# Editing a minibinder against the pyocin activator protein PrtN

The target is the pyocin activator protein PrtN from Gammaproteobacteria.

Target sequence: MTTSSLADLLERNLLARYGAPLLCGDDLRSALGYPSVEALRQAIARGTVPVPVFAVEHRRGKFALTKDVAAWLAKLRQGAEFPALS

Starting binder sequence: PSEAERALERFVEASERFKRASPLPDAQEAVKFGEAFFEGFREGKAKPYVFDAFEDELEDAAEEVRGDPELRRALREFRRALREFRRAWERERQ

Folding the sequences together gives this model.
């Protein structure tokens, strides 16, 4: 499975799980794999979140696209499937 | 010391004053957000969107302390210090 097709599959799974093309709050925490909302908040503050994060006008919180999270997860899985094994 | 470095010192001092002034959970979380932001800035990882994200964090603290004039004043000074730092930082990066 290519990284692009894995990303599409993961995007479909994330959309099924969270029901939205934008993630924020505990949904974003869960999708990115942070152990707590505090850990996500600290990563946002430090600038170390691995996907683009942005504000939406007139809405509170920080958001990321489900598509971007899926792409990032696909890259992580690709690295795990094909580490320098031998 | 540069203008941004002086503004950073005021930001850290205002953060510490607010931390000591309010034991309330949203105030403490806003201070922790600021401490992480400070560390990210020192590591060269701070992003422009972090300033807007920080204002959102401070709004939660503002709602929590709105009934206490002294805490509201301490928070106002903290927000002012952040905004002064943002301006100084942006001028130096021009």
């Amino acid at each position: 499975m290519t990284t692009s097709s894995l990303a599409d599959l993961l995007e479909r799974n994330l959309l099924a799980r969270y029901g939205a093309p934008l993630l924020c709050g505990d949904d974003l925490r869960s999708a990115l794999g942070y152990p707590s909302v505090e850990a996500l908040r600290q990563a946002i503050a430090r600038g170390t979140v691995p996907v683009p994060v942005f504000a939406v006008e007139h809405r509170r919180g920080k958001f990321a696209l489900t598509k971007d999270v899926a792409a990032w997860l696909a890259k992580l899985r690709q690295g795990a499937e094909f580490p320098a094994l031998s | 010391p540069s203008e941004a470095e002086r503004a950073l010192e005021r930001f850290v001092e205002a953060s510490e004053r607010f931390k000591r002034a309010s034991p309330l959970p949203d105030a403490q979380e806003a201070v922790k957000f600021g401490e992480a932001f400070f560390e990210g800035f020192r590591e060269g990882k701070a992003k422009p969107y972090v300033f807007d994200a920080f204002e959102d964090e401070l709004e939660d603290a503002a709602e929590e302390v709105r009934g206490d004039p002294e805490l509201r004043r301490a928070l106002r000074e903290f927000r002012r210090a952040l905004r002064e730092f943002r301006r100084a930082w942006e001028r130096e990066r021009q």

Every structure and binding effect described here is a computer prediction, not a measurement.

## Trial 1

Q: Is the A46Y variant worth pursuing for binding?

A: No, it is predicted to bind worse than the starting design, which remains the incumbent. Ala46, in a binder loop, only grazes target Arg46. With tyrosine there, the binder cannot be placed reliably on the target, so there are no new contacts to explain the loss.

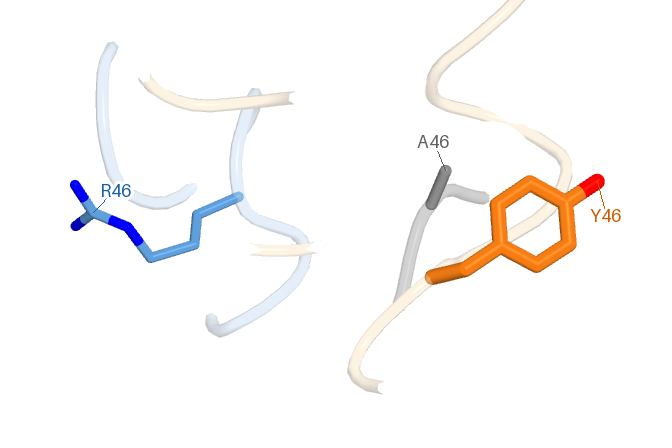
The A46Y edit near target Arg46, with the old side chain in gray, the new one in orange and the target in blue. In every panel, a dashed line is a polar contact in that particular model; some don't hold up in repeat predictions, and the text doesn't count them.

## Trial 2

Q: Is E39K a gain or a loss for binding?

A: Seemingly neither; the prediction is a wash, and the incumbent stays. Glu39, on binder helix 2, makes only glancing contact with target Arg46. Lysine packs against that arginine but brings a like charge close, as binder Lys45 now does too, while binder Glu43 gains a salt bridge to it. The attractions and repulsions may cancel.

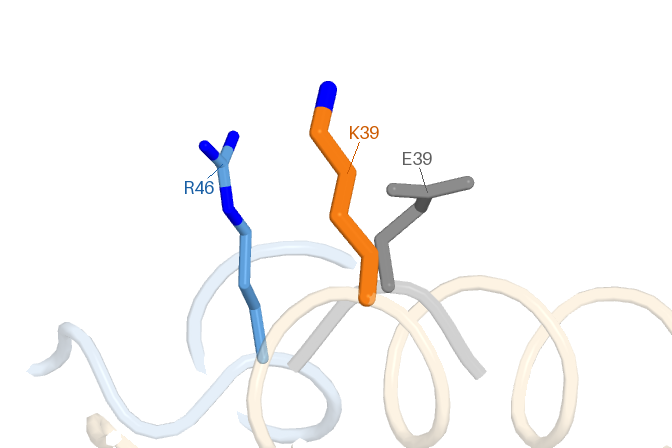
The E39K edit beside target Arg46.

## Trial 3

Q: Any binding penalty from A53G?

A: Yes, a penalty is predicted, so alanine stays. Ala53, on binder helix 3, rests against target Lys62, whereas the glycine variant yields no dependable model of the complex. Glycine removes the methyl group and tends to loosen helices, either of which could account for the loss.

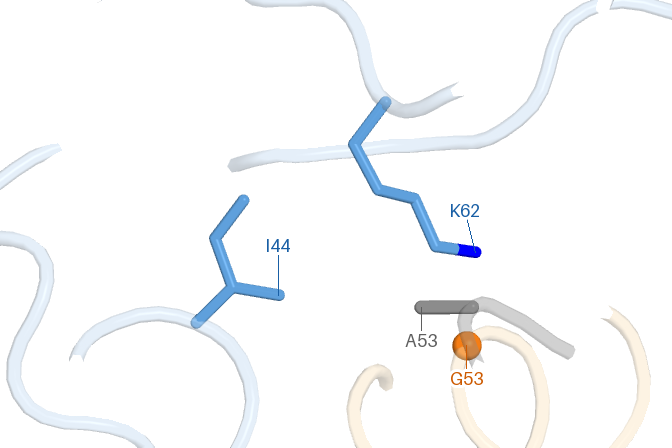
The A53G edit with target Ile44 and Lys62.

## Trial 4

Q: Could D56E weaken the interaction with the target?

A: Unlikely; it is predicted to strengthen it, and the variant becomes the incumbent. Asp56, on binder helix 3, scarcely reaches the target loop of Arg60, Gly61 and Lys62. Glutamate packs against Arg60 and makes a backbone hydrogen bond with it, hydrogen-bonds to the backbone of Gly61, and forms a salt bridge with Lys62. Binder Tyr49 also gains packing against target Ile44. The charge is unchanged, so the benefit probably comes from the reach of an extra methylene group.

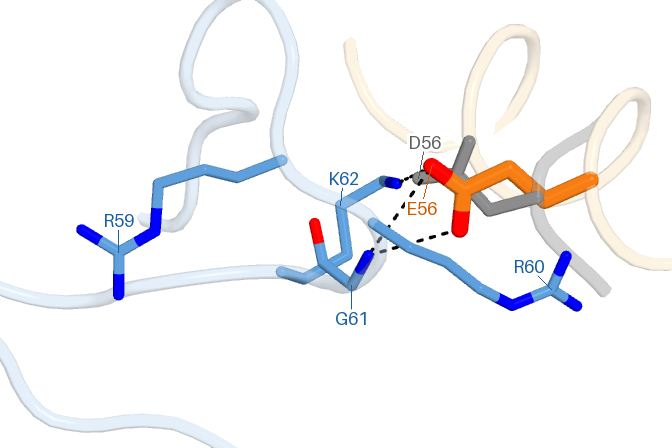
The D56E edit with target Arg59, Arg60, Gly61 and Lys62.

## Trial 5

Q: Is D60L worth pursuing for binding?

A: No, the variant is computed to bind worse and is set aside. Asp60, on binder helix 3, forms a salt bridge with target Arg60, which the uncharged leucine only brushes. Binder Phe33 gains packing against target Arg41, but this apparently does not repay the lost charge pair.

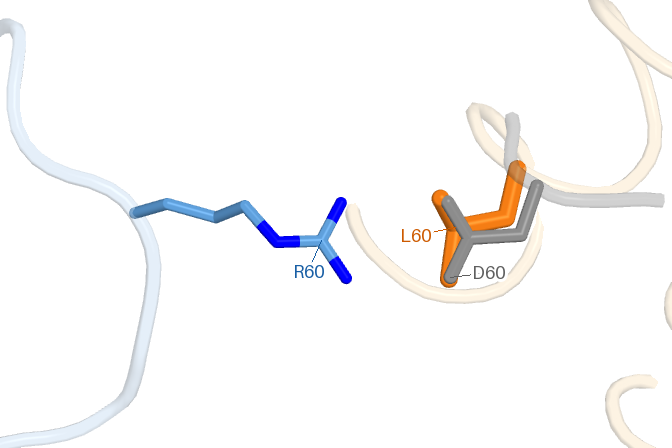
The D60L edit beside target Arg60.

## Trial 6

Q: Are K47H and E57W together a gain or a loss for binding?

A: A large loss, by the prediction, and neither is kept. In the incumbent, binder loop residue Lys47 hydrogen-bonds to the backbone of target Gly47, and Glu57 on binder helix 3 forms a salt bridge with target Arg41. Histidine is shorter than lysine, and tryptophan is bulky and uncharged, so both contacts may be at risk. The variant has no trustworthy bound structure, however, and the blame cannot be divided between the edits.

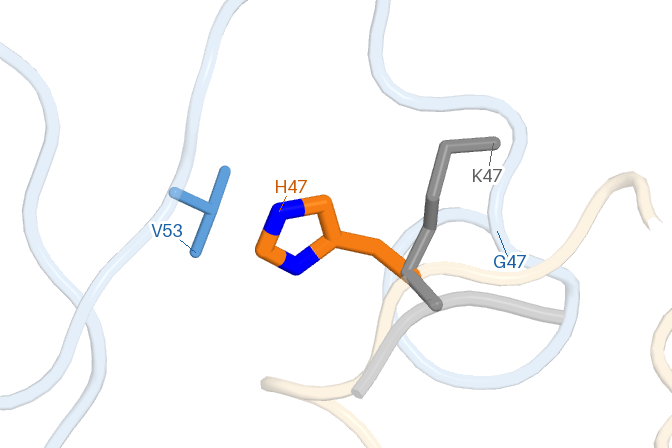
The K47H edit with target Gly47 and Val53, shown with the variant laid onto the earlier design's pose.

## Trial 7

Q: Does D60M carry a binding penalty?

A: Yes, a predicted penalty, and the incumbent stands. Methionine hardly contacts target Arg60, the salt-bridge partner of binder Asp60. Binder Glu56 also stops packing against that arginine, although binder Phe33 gains contact with target Arg41. Both branched leucine and flexible methionine fall short, which suggests that the negative charge is what matters here.

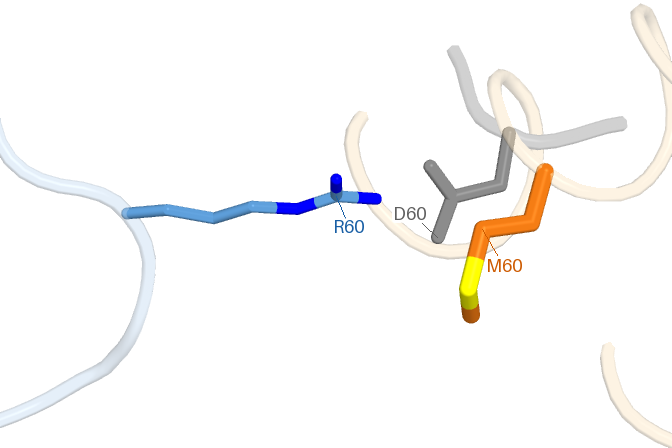
The D60M edit beside target Arg60.

## Trial 8

Q: Could A36I with D52G weaken the interaction?

A: Yes, the pair is expected to weaken it greatly and is dropped. Ala36, on binder helix 2, lies against target Gln42, and isoleucine extends that contact to target Ala45 and Arg46. Position 52, on binder helix 3, has no lasting target contact before or after. Binder Glu57 gains packing against target Lys62, but binder Glu56 loses its salt bridge to that lysine, and binder Tyr49 leaves target Ile44. Added bulk may shift the binder, or glycine may loosen the helix; this trial cannot separate them.

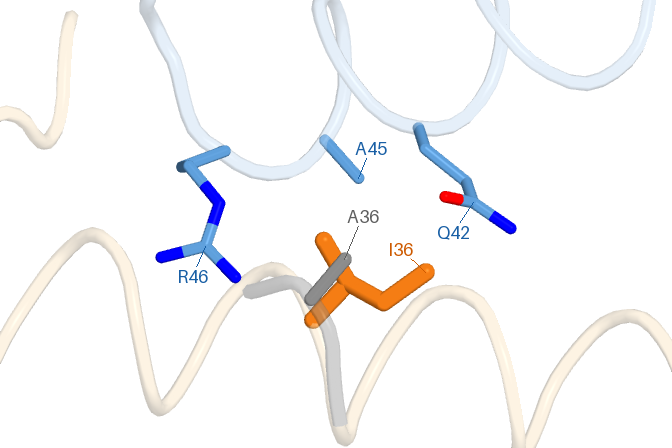
The A36I edit with target Gln42, Ala45 and Arg46.

## Trial 9

Q: Is the E29D variant worth pursuing?

A: Not for binding, which is predicted to stay about the same, so the incumbent is unchanged. Glu29, on binder helix 2, forms a salt bridge with target Arg41 but sits near the like charge of target Glu38. Aspartate gives up both and makes a backbone hydrogen bond to that arginine. The salt bridge may be worth little when it comes with a repulsion.

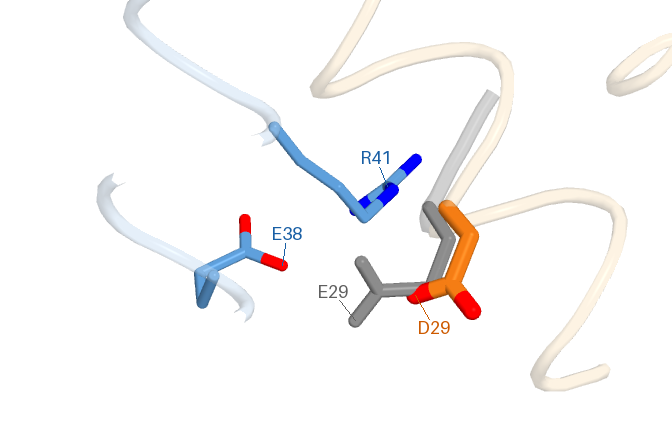
The E29D edit with target Glu38 and Arg41.

## Trial 10

Q: Is E29G combined with F41V a gain or a loss for binding?

A: Seemingly a gain in predicted binding, and both edits enter the incumbent. Like aspartate, binder Gly29 trades the salt bridge with target Arg41 for a backbone hydrogen bond and avoids the repulsion from target Glu38. Binder position 41, also on helix 2, makes no consistent target contact as phenylalanine or valine. The contacts do not explain why this variant fares better than E29D, and neither edit can take the credit alone.

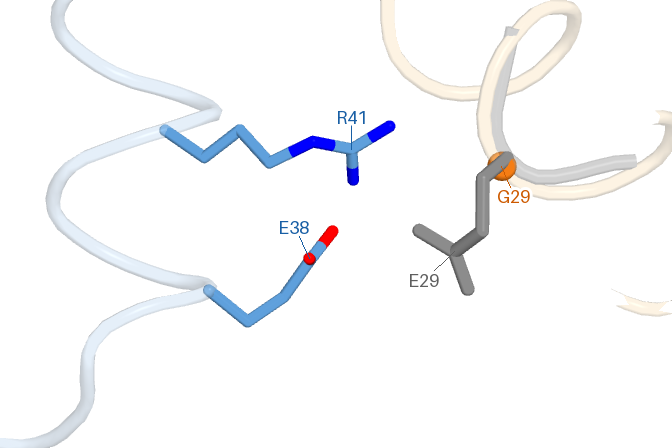
The E29G edit with target Glu38 and Arg41.

## Trial 11

Q: Any binding penalty from A36P?

A: Yes, the modelled binding is weaker, and alanine is retained. Proline keeps the contact that binder Ala36 makes with target Gln42 and adds one with target Ala45. It lacks the backbone amide hydrogen that a helix relies on, however, so strain in binder helix 2 may outweigh the added packing.

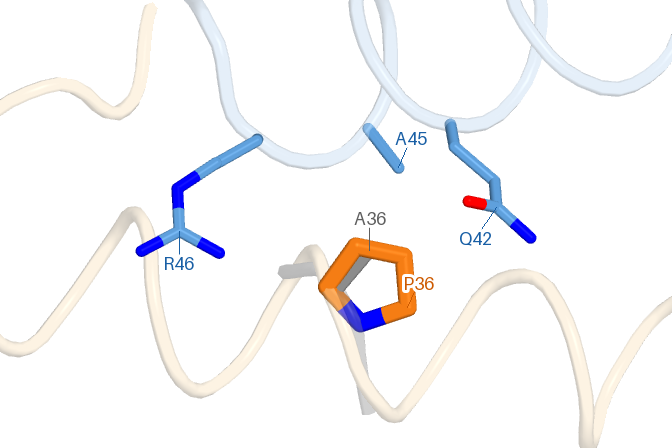
The A36P edit with target Gln42, Ala45 and Arg46.

## Trial 12

Q: Could A36F with E56D weaken the interaction?

A: Yes, they are predicted to weaken it, and neither is carried forward. Binder Phe36 reaches target Arg46 as well as Gln42, while binder Glu43 loses its salt bridge to that arginine. Binder Asp56 merely skims target Arg60 and Lys62, giving up glutamate's hydrogen bonds, packing and salt bridge. Trial 4 makes the shorter acid a likely contributor, but the effect of phenylalanine is not isolated.

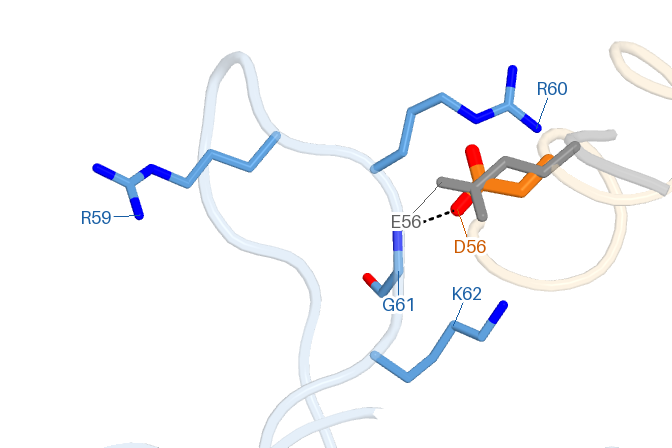
The E56D edit with target Arg59, Arg60, Gly61 and Lys62.

## Trial 13

Q: Is F37I worth pursuing for binding?

A: No, the variant is expected to bind worse, so phenylalanine stays. Phe37, on binder helix 2, only lightly touches target Ala45 and Arg46. Isoleucine packs against target Ala45, as binder Ala36 now does too, so the contacts do not explain the loss. Perhaps the aromatic ring supports the binder's own fold.

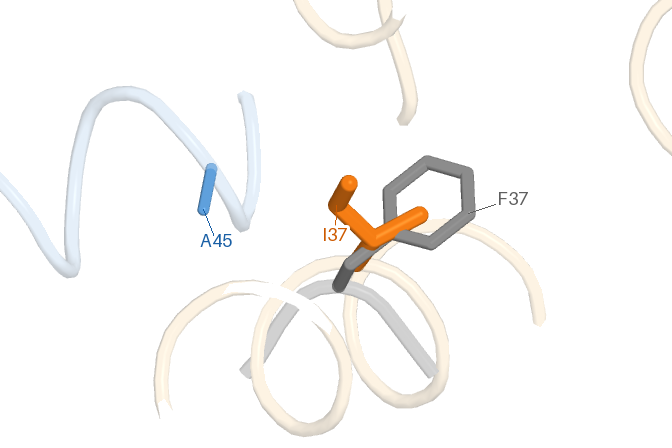
The F37I edit beside target Ala45.

## Trial 14

Q: Would E57Y be a gain or a loss for binding?

A: The prediction is a large loss, and the incumbent holds. Tyrosine hydrogen-bonds to target Arg41 and lies against it, but the salt bridge made by binder Glu57 is gone. A bulky, neutral ring appears to be a poor substitute for a carboxylate here, which also fits the variant containing tryptophan in trial 6.

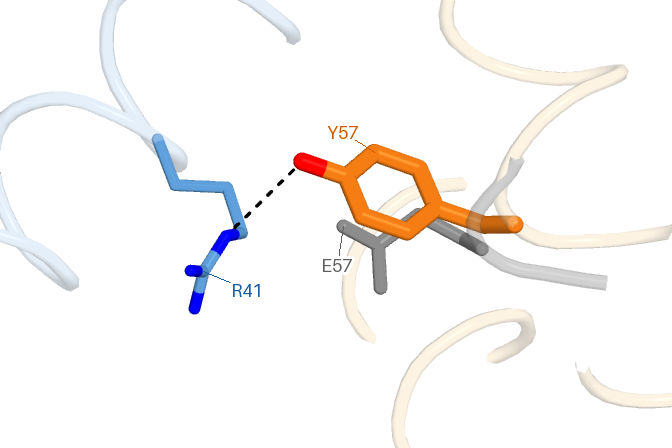
The E57Y edit beside target Arg41.

## Trial 15

Q: Any binding penalty from V50A?

A: None; it is a predicted bonus, and the variant becomes the incumbent. Position 50, on binder helix 3, sits against target Ala45 as either valine or alanine. With alanine, binder Lys47 gains packing against target Gly47, while binder Glu43 loses its salt bridge with target Arg46. The smaller side chain may let the neighboring binder loop settle closer to the target.

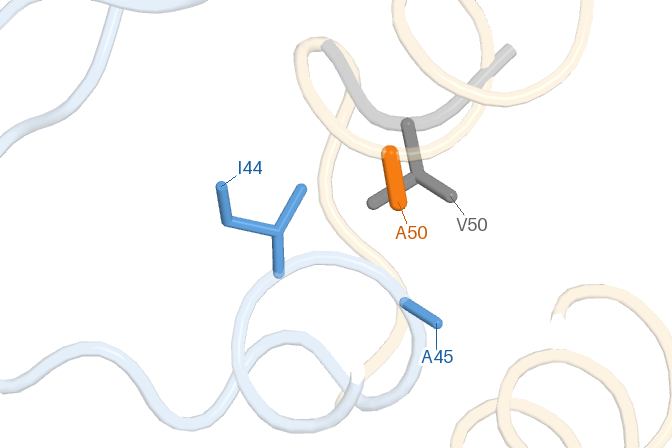
The V50A edit with target Ile44 and Ala45.

## Trial 16

Q: Could G29W weaken the interaction with the target?

A: Yes, it is computed to weaken it sharply, and glycine stays. Tryptophan presses against target Glu38 and Arg41, replacing the backbone hydrogen bond to that arginine, and binder Phe33 loses its own packing there. Binder Glu56 gains a backbone hydrogen bond to target Arg60, evidently too little to compensate. The large ring probably crowds out better contacts.

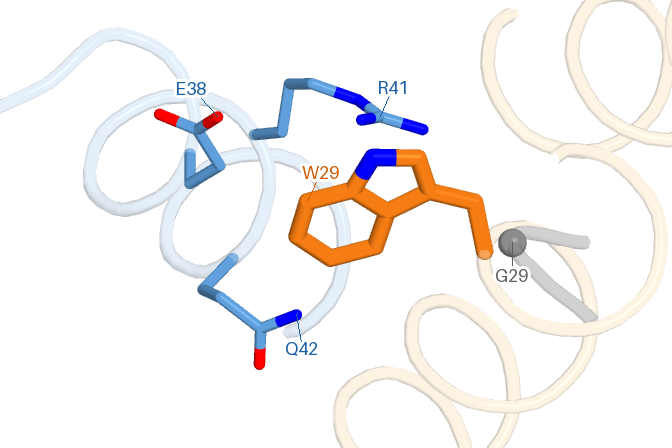
The G29W edit with target Glu38, Arg41 and Gln42.

## Trial 17

Q: Is the variant with F37W and E56S worth pursuing for binding?

A: No, it is predicted to bind far worse and is set aside. Binder Trp37 packs against target Ala45, which phenylalanine only grazes, but binder Ser56 loses glutamate's hold on target Arg60, Gly61 and Lys62. Binder Lys47, Ala50 and Ala53 also lose their packing, though binder Glu43 regains its salt bridge with target Arg46. Harm from the short, neutral serine would fit trial 4, but tryptophan may contribute too.

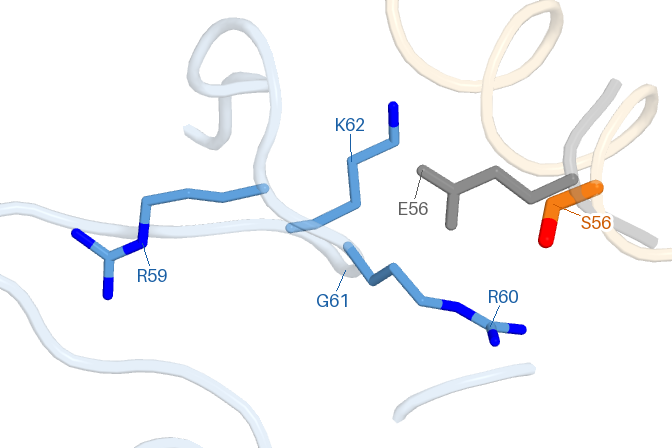
The E56S edit with target Arg59, Arg60, Gly61 and Lys62.

## The best design and what PrtN wants

The best design is the incumbent from trial 15. It carries E29G, F41V, V50A and D56E, has a confidently modelled interface, and is predicted to bind far better than the start.

Final sequence: PSEAERALERFVEASERFKRASPLPDAQGAVKFGEAFFEGVREGKAKPYAFDAFEEELEDAAEEVRGDPELRRALREFRRALREFRRAWERERQ

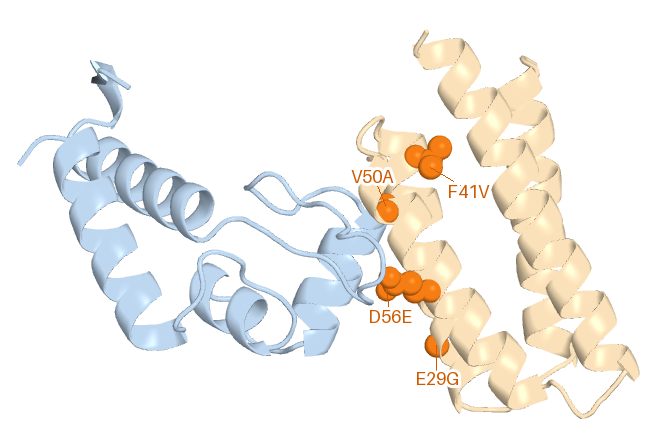
The whole final complex, with the target in pale blue, the binder in pale orange and the side chains that differ from the start as orange spheres.

The predictions favor acidic side chains along binder helix 3, facing the target's basic residues. Binder position 56 does best with glutamate, which reaches the target loop from Arg60 to Lys62. Binder Glu57 pairs with target Arg41, and binder Asp60 with target Arg60. Every variant that removes one of these charges fares worse.

They also favor small residues at close contacts: alanine at binder positions 36, 50 and 53, and glycine at 29, although its advantage over glutamate appears only alongside F41V. Phenylalanine is preferred at binder position 37 despite its slight contact.

Other contacts complete the final interface. Binder Phe33 lies against target Arg41 and Ala45, and binder Tyr49 against target Ile44, Gly47 and Val53. Binder Lys47 hydrogen-bonds to the backbone of target Gly47, and binder Lys32 pairs with target Glu38. None of these is tested alone. Binder Glu39 pairs with target Arg46, though reversing its charge in the starting design makes little difference.

The predictions argue against bulk at binder position 29 and probably 36, proline at 36, glycine at 53, and neutral replacements for the acids at 56, 57 and 60. Added contact is a poor guide by itself, since several variants gain packing yet are predicted to bind worse.